Fitting a nanobody to the strands of a DUF7009 protein

How does a binder grip a surface where acids, bases and greasy side chains sit side by side? Covering a charge costs it some of its surrounding water, and a group that attracts one neighbor may repel the next. That is the problem posed by this mostly beta-strand site on a DUF7009 family protein from Fulvivirga.

The target sequence is: MKIRIKGNTLRFRLSQSEVEELKNEGRTSDSIDFGPRKLIYTLQVTDQPEVTASYDADFIMVNIPSEISEKWVNTNQVGFDAEQPLNEGDKLYILVEKDFQCLNPRRGEDESDLFDNPQNDTC

The starting nanobody is: EVQLLESGGGLVQPGGSLRLSCAASGRISRIYDMAWFRQAPGKERELVSEIDFLGSPNYADSVKGRFTISRDNSKNTLYLQMNSLKPEDTAVYYCNAKISVGVFVDAYWGQGTLVTVSS

Backbone model:
């Protein structure tokens, strides 16, 4: 699972097996190990009406409404997004996408578990 | 429905310049990554340049230093400034964008604009 944090945007890219895990188990996770602590980031299907994200302790959690997840994991749609309101009109932007094979692959990157490129992938 | 429309293609001599535009229209919540692709006759479609929604560009090696990608988010428009054009740049150039409509994000393609570099 790829995570990007830029411009108050939280962007995830899921491999084929990670999308399948989300479909079958209702969640998928990955982590970064810093030794004493891990940062864990999890996408999970919930009954909540909106896509939201939180950061608490060592966990970044993304909650996905079951209706959105069911459509996304069962179709060819690239992704889904949300704007999460913060204080004083600020927003957290959330983007979740399928991770597609690049037309010009980066050297040393394993793309064997990525989605077939329908000529719409930007790296 | 979302549409991407390219313009600015044409016939130009080697060493010349062209500027391509791609305007996005329709019901758009947000535009993420945008890109230019090209396809010469008998060849596969290839990535020319891409730009993320924060304006960070990337270029294929064959066009680095000659082409400049940019975007105007207020106009939902993508640009490609093409300088020092060569006969091998002859192709149909396609606009590509990841666009949010409602809560879902999908990829969209323009119909293409022909660039011919010839004496």
């Amino acid at each position: 699972m790829k995570i990007r944090i830029k411009g108050n945007t939280l962007r995830f890219r899921l491999s084929q097996s990670e999308v399948e895990e989300l479909k079958n188990e209702g969640r998928t996770s990955d982590s970064i190990d810093f030794g004493p602590r891990k940062l864990i980031y999890t996408l999970q299907v919930t009954d909540q009406p909106e896509v939201t994200a939180s950061y608490d302790a060592d966990f970044i959690m993304v909650n996905i409404p079951s209706e959105i997840s069911e459509k996304w994991v069962n179709t060819n749609q690239v992704g889904f997004d949300a704007e999460q309101p913060l204080n004083e009109g600020d927003k957290l932007y959330i983007l979740v996408e399928k991770d597609f094979q690049c037309l010009n692959p980066r050297r040393g990157e394993d793309e064997s578990d990525l989605f077939d490129n329908p000529q719409n992938d930007t790296c | 429905e979302v549409q991407l429309l390219e313009s600015g293609g044409g016939l130009v001599q080697p060493g010349g310049s062209l500027r391509l535009s791609c305007a996005a229209s329709g019901r758009i919540s947000r535009i993420y990554d945008m890109a230019w692709f090209r396809q010469a006759p008998g060849k596969e479609r290839e990535l020319v340049s891409e730009i993320d929604f924060l304006g960070s560009p990337n270029y294929a090696d064959s066009v680095k230093g000659r082409f400049t990608i940019s975007r105007d988010n207020s106009k939902n428009t993508l640009y490609l400034q093409m300088n020092s054009l060569k006969p091998e740049d002859t192709a149909v150039y396609y606009c590509n964008a990841k666009i949010s409509v409602g809560v879902f994000v999908d990829a969209y393609w323009g119909q293409g604009t022909l660039v011919t570099v010839s004496s």

All structures and binding effects here are computed predictions, and none is a laboratory measurement. Residues are numbered sequentially along each chain, without an antibody numbering scheme. Each step makes one or two swaps in the running best, initially the starting nanobody, whose binding loops are called CDR1, CDR2 and CDR3.

Does E50S leave binding intact? Yes, predicted binding is essentially untouched. In CDR2, the binder's E50 has no steady partner. The smaller serine rests against the target's T122, as the binder's L47 now does too, but these additions bring no clear benefit. The starting design remains the running best.

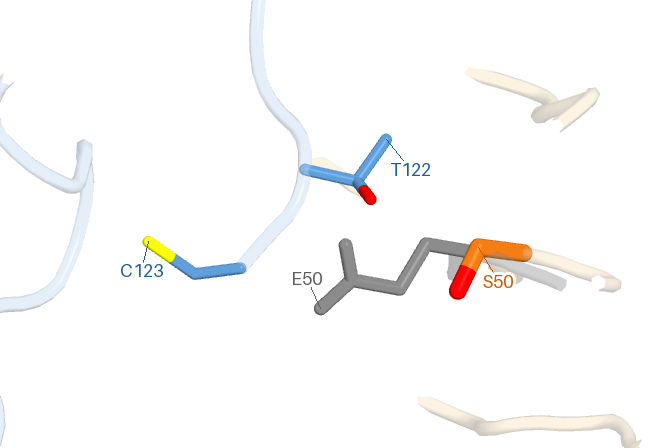
E50S is shown near target T122 and C123, with the old side chain gray, the new one orange and target residues blue. Throughout, dashed lines are the polar contacts of just the one model drawn; the text goes by what most predictions agree on, which may be fewer bonds.

How does a variant with K98Y and D106E stack up against the running best? It is predicted to fall far behind. In CDR3, tyrosine gives up the lysine's salt bridge to target E97 and leans on target V78. Glutamate at 106 still touches target Q77 but loses the aspartate's hydrogen bond to the V78 backbone, and the binder's A107 parts from target N120. Either larger side chain could be the poor fit, and neither is kept.

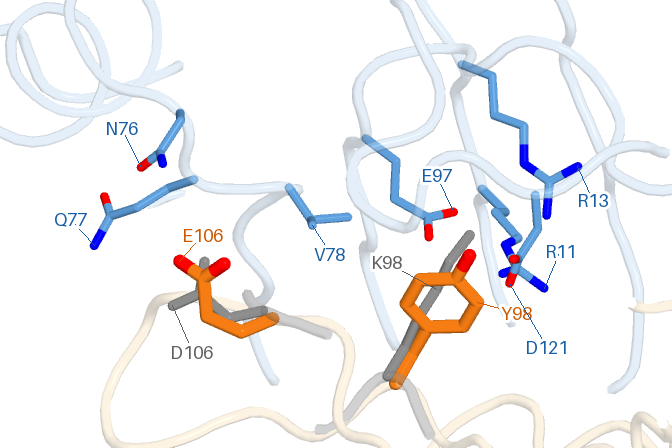
K98Y and D106E are shown with target residues including R11, R13, Q77, V78 and E97.

What happens to affinity when K98L and V103G enter CDR3? Predicted affinity rises, and the pair joins the running best. The binder's K98 pairs with target E97, but also holds its positive charge close to target R11 and R13. Leucine removes both attraction and repulsion and makes a nonpolar contact with target V78, plausibly a good trade. Glycine at 103 keeps the backbone hydrogen bond to target D81 while losing touch with target I68, and the binder's F104 lets go of target I68, W72 and F80. The gain belongs to the two swaps together.

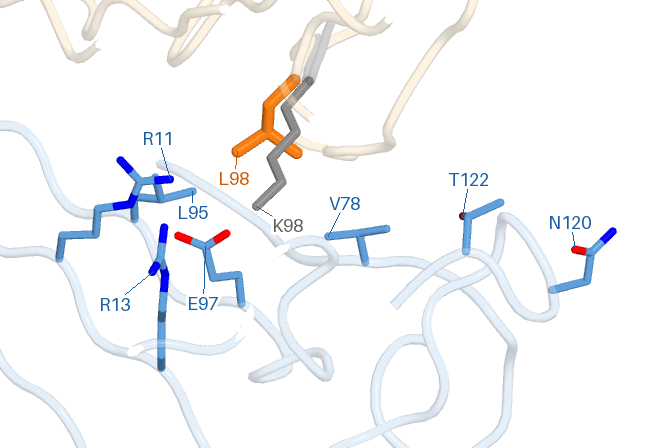
K98L is shown with target residues including R11, R13, V78 and E97.

Does binding survive L98D intact? No, it is severely impaired in the prediction. Aspartate replaces the leucine's contact on target V78 with a salt bridge to target R11, but lands near the negative charge of target E97. This mirrors the lysine's situation and suggests that either charge meets a repelling neighbor here. L98 stays.

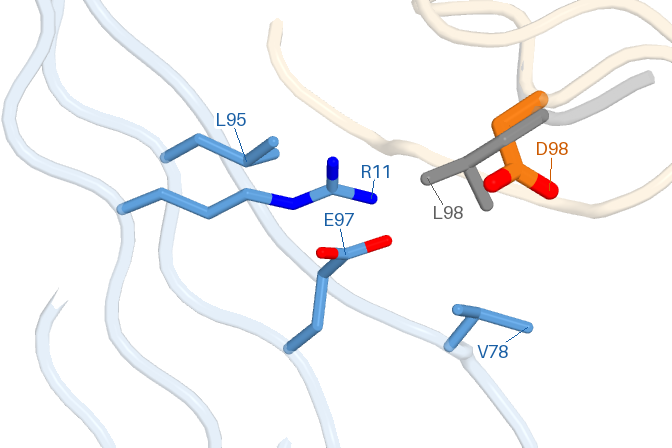
L98D is shown among target R11, V78, L95 and E97.

Where does F53N stand against the running best? Roughly level in modelled binding. The CDR2 phenylalanine lies against target T9, whereas the smaller, polar asparagine finds no lasting partner. The ring's contact therefore seems to contribute little, and the swap is not carried forward.

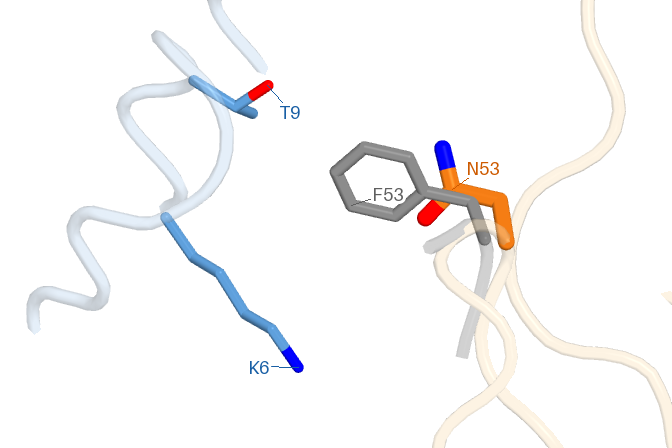
F53N is shown beside target K6 and T9.

How does affinity respond to G103D and V105T? Computed affinity drops steeply, and both are discarded. These CDR3 positions keep their backbone hydrogen bonds, 103 to target D81 and 105 to target V78 and G79. The aspartate also reaches target I68, while threonine adds a hydrogen bond to the G79 backbone but loses the valine's contact with target L95. An acid close to D81 could be costly, as could a polar group in a nonpolar spot. This step cannot separate the two.

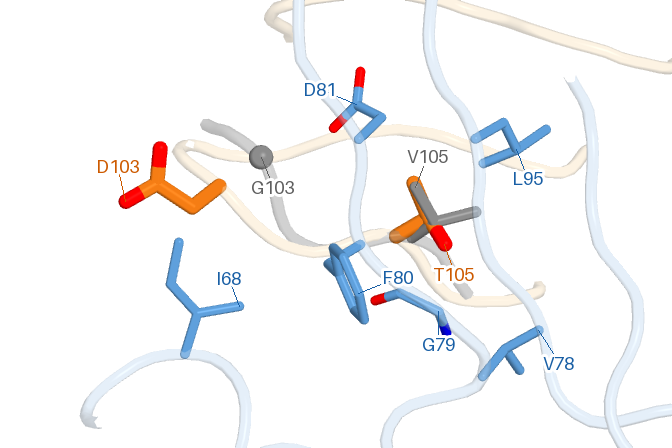
G103D and V105T are shown with target I68, V78, G79, F80, D81 and L95.

Do Y32G and V105L preserve binding? No, they are predicted to weaken it greatly. In CDR1, Y32 hydrogen bonds to target D81 and lies against D81 and L95, and glycine loses all of that. Leucine at 105 retains the valine's contacts. The whole pose shifts, bringing binder F53 to target Y93 and binder F104 to target I68 and W72. The missing ring is the likelier cause, although the bulkier leucine may contribute. The running best is unchanged.

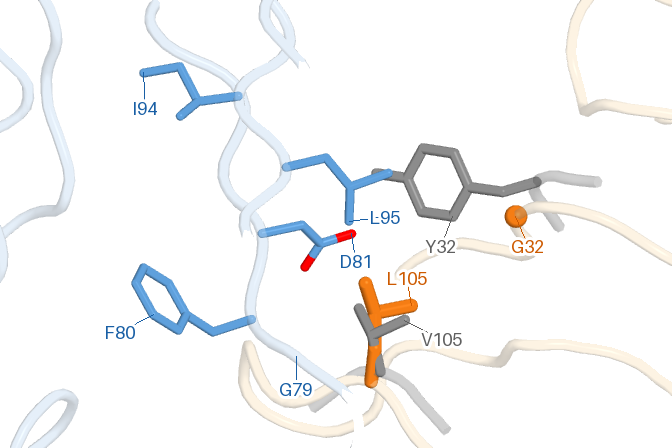
Y32G and V105L are shown with target G79, F80, D81, I94 and L95.

How does Y32H compare with the running best? Its predicted binding is about even. Histidine reproduces the tyrosine's hydrogen bond to target D81 and its contacts with D81 and L95, while the binder's S56 picks up a hydrogen bond to target K6. A smaller ring that can donate a hydrogen bond appears to do the same job. With no clear gain, the swap is set aside.

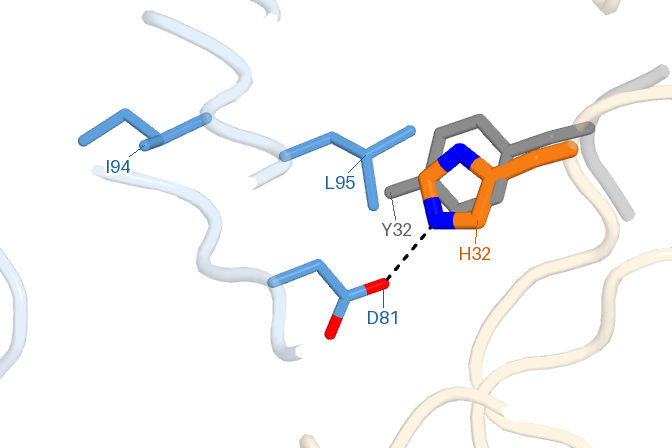
Y32H is shown next to target D81, I94 and L95.

What does D33W do to affinity? The predicted affinity falls sharply. The CDR1 aspartate forms salt bridges with target R11 and R13, which tryptophan exchanges for a contact with target T122. New contacts from binder S56 to target K6 and from binder W109 to target N120 do not compensate. The arginines probably need a negative partner once the nanobody covers them, and D33 stays.

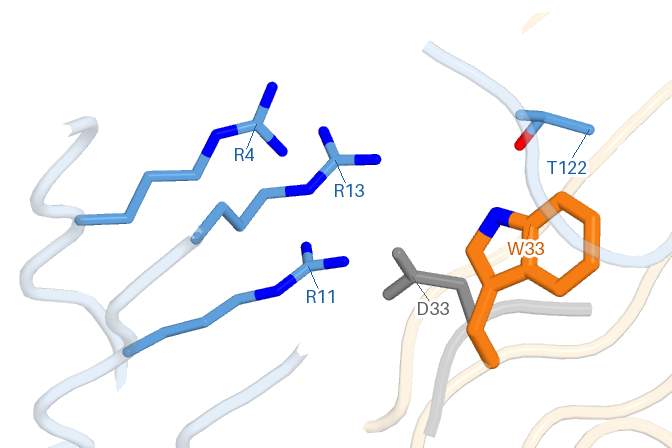
D33W is shown with target R4, R11, R13 and T122.

Is binding intact after D52E and S100L? No, it is predicted to be far worse, and the nanobody cannot be placed reliably on the target. Before the swaps, D52 in CDR2 forms a salt bridge with target K6, and S100 in CDR3 hydrogen bonds to target D81. Glutamate lengthens the acid and leucine removes the hydroxyl, but without a trustworthy structure the cause remains open. Both are dropped.

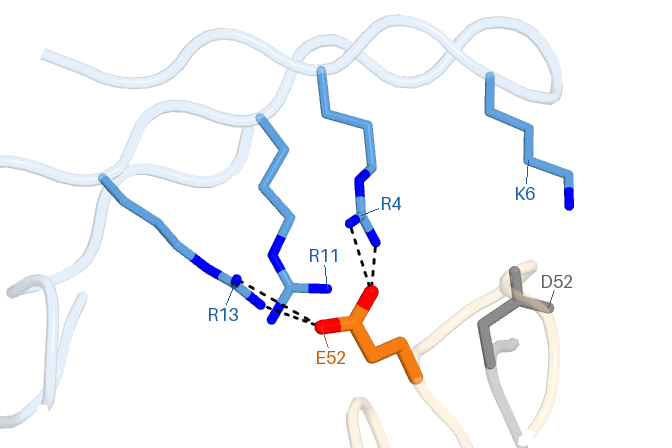
D52E is shown with target R4, K6, R11 and R13.

How do R30L and F104S measure up against the running best? They come out roughly level in computed binding and are not adopted. In CDR1, leucine touches target Y93 just as the arginine does. In CDR3, the phenylalanine rests against target K71 and Q77, and serine hydrogen bonds to both instead. Unless the swaps offset each other, these polar neighbors seem to have no need for an aromatic ring.

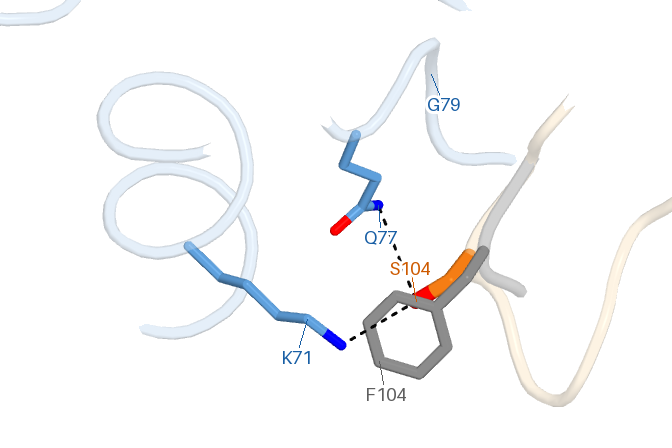
F104S is shown near target K71, Q77 and G79.

What becomes of affinity with F53P and S100N? It is predicted to fall a long way, so neither is kept. Proline at 53 loses the contact with target T9. Asparagine at 100 still hydrogen bonds to target D81 and presses against it, but the backbone bond between binder G103 and D81 disappears. Since F53N loses the T9 contact harmlessly, the likelier explanations are that asparagine disturbs the backbone pairing or that rigid proline distorts CDR2.

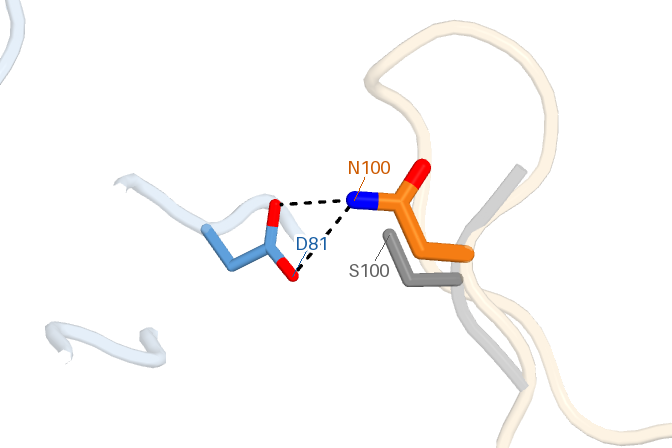
S100N is shown beside target D81.

Does L98T leave binding unharmed? No, it impairs modelled binding. Threonine loses the leucine's contact with target V78 and only grazes target E97, and the binder's D106 loses its hydrogen bond to the V78 backbone. Simply being uncharged is apparently not enough at 98, where leucine's nonpolar reach seems to matter too. The running best keeps L98.

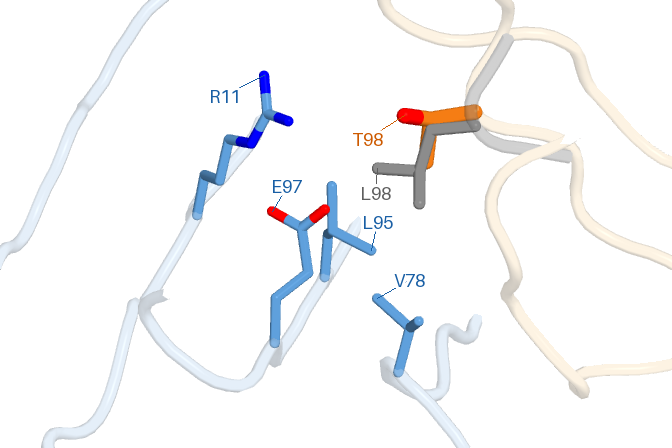
L98T is shown among target R11, V78, L95 and E97.

How does F104V stack up against the running best? It comes out ahead in predicted binding and is carried forward. Valine keeps the contact with target Q77 and gives up the one with target K71, while the binder's framework residue W109 gains contact with target N120. The contacts alone do not clearly explain the gain. One possibility is that valine, which favors extended backbones, suits a stretch of CDR3 that pairs with a target strand.

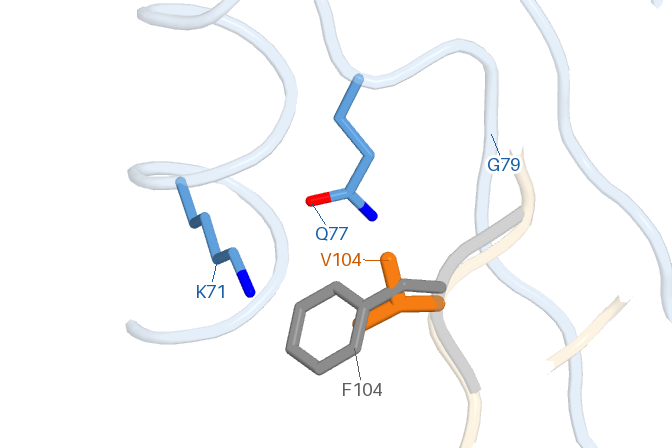
F104V is shown near target K71, Q77 and G79.

What happens to affinity when D106T and A107I are introduced? Computed affinity falls, and the running best stands. At the end of CDR3, isoleucine settles against target V78, which alanine only brushes. Threonine at 106, however, loses the aspartate's hydrogen bond to the V78 backbone and scarcely meets that residue. The lost bond may outweigh the added contact, though neither swap is tested alone.

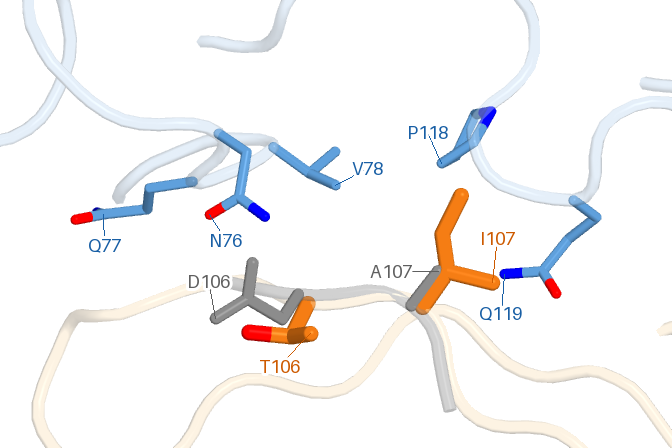
D106T and A107I are shown with target N76, Q77, V78, P118 and Q119.

Do G103W and D106F leave binding intact? No, predicted binding weakens, and the pair is discarded. Tryptophan keeps the backbone bond at 103 and spreads across target D81, A82 and E83. Phenylalanine lies against target N76 and Q77, but cannot make the aspartate's hydrogen bond to target V78. Touching more residues does not pay here, perhaps because that bond is gone or because the rings cover polar groups without satisfying them.

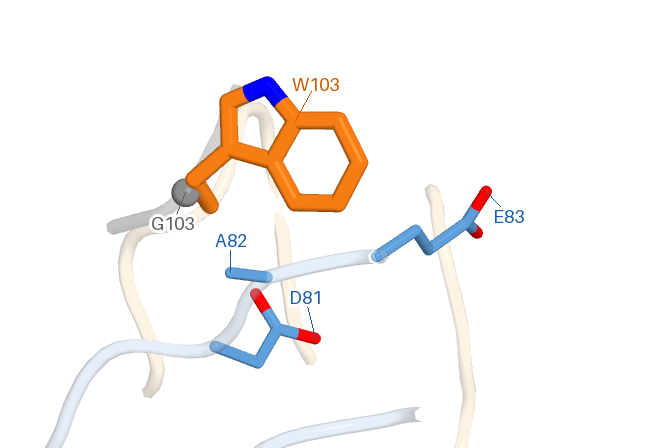
G103W is shown alongside target D81, A82 and E83.

How does a variant with Y32W and A107I fare against the running best? It moves ahead in predicted binding, and both swaps are kept. Tryptophan preserves the tyrosine's hydrogen bond to target D81 and its contacts with D81 and L95, and its larger ring also reaches target T9, Y93 and I94. Isoleucine fits against target V78 and N120, this time with the binder's D106 in place. The binder's R30 also gains salt bridges to target D81 and E83. Adding contact while preserving hydrogen bonds plausibly explains the gain, but neither swap can take sole credit.

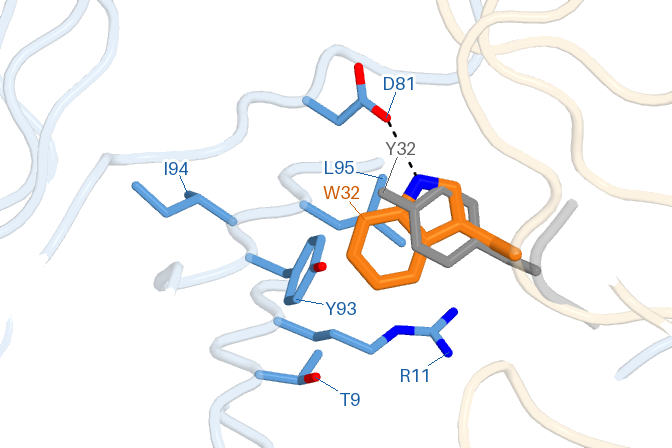
Y32W is shown with target T9, R11, D81, Y93, I94 and L95.

The best design overall carries Y32W, K98L, V103G, F104V and A107I. It is predicted to bind far better than the starting nanobody, with a confidently modelled interface.

Its sequence is: EVQLLESGGGLVQPGGSLRLSCAASGRISRIWDMAWFRQAPGKERELVSEIDFLGSPNYADSVKGRFTISRDNSKNTLYLQMNSLKPEDTAVYYCNALISVGGVVDIYWGQGTLVTVSS

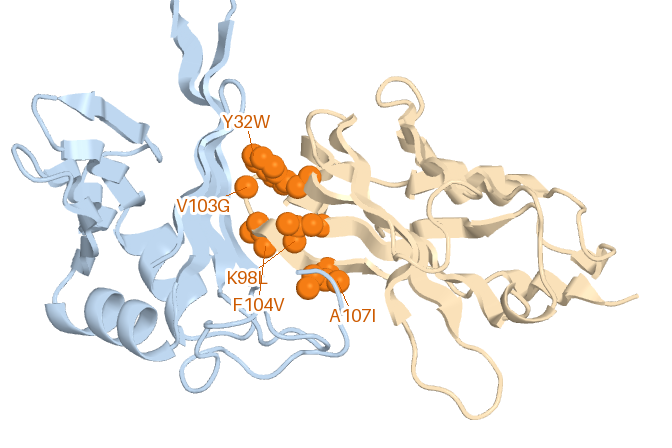
The final complex is shown with the target pale blue, the binder pale orange and the side chains that differ from the start as orange spheres.

The predictions favor a binder whose CDR3 pairs with the target strand from V78 to D81, through the backbone of binder positions 103 and 105. Compact side chains suit this stretch, with glycine at 103 and valine at 104 and 105 in the best design. Around target V78, they favor nonpolar leucine at binder position 98 and an aspartate at 106 that bonds to the target's backbone, with room for isoleucine at 107.

Binder position 32 appears to want a ring that can hydrogen bond to target D81. Tyrosine and histidine both serve, and tryptophan reaches furthest. The binder's small S100 also bonds to D81. The target's basic patch is best met with short acids, binder D33 facing target R11 and binder D52 facing target R4 and K6. Binder positions 30, 50 and 53 look more forgiving.

The clearest things to avoid, according to single swaps, are aspartate or threonine at 98 and tryptophan in place of the acid at 33. With less certainty, the paired swaps warn against removing the ring at 32, lengthening 52 or 100, putting proline at 53, adding an acid or bulk at 103, making 105 polar, or replacing D106. On this surface, the predictions tend to reward extra contact when the backbone hydrogen bonds and the acids facing the basic patch are preserved.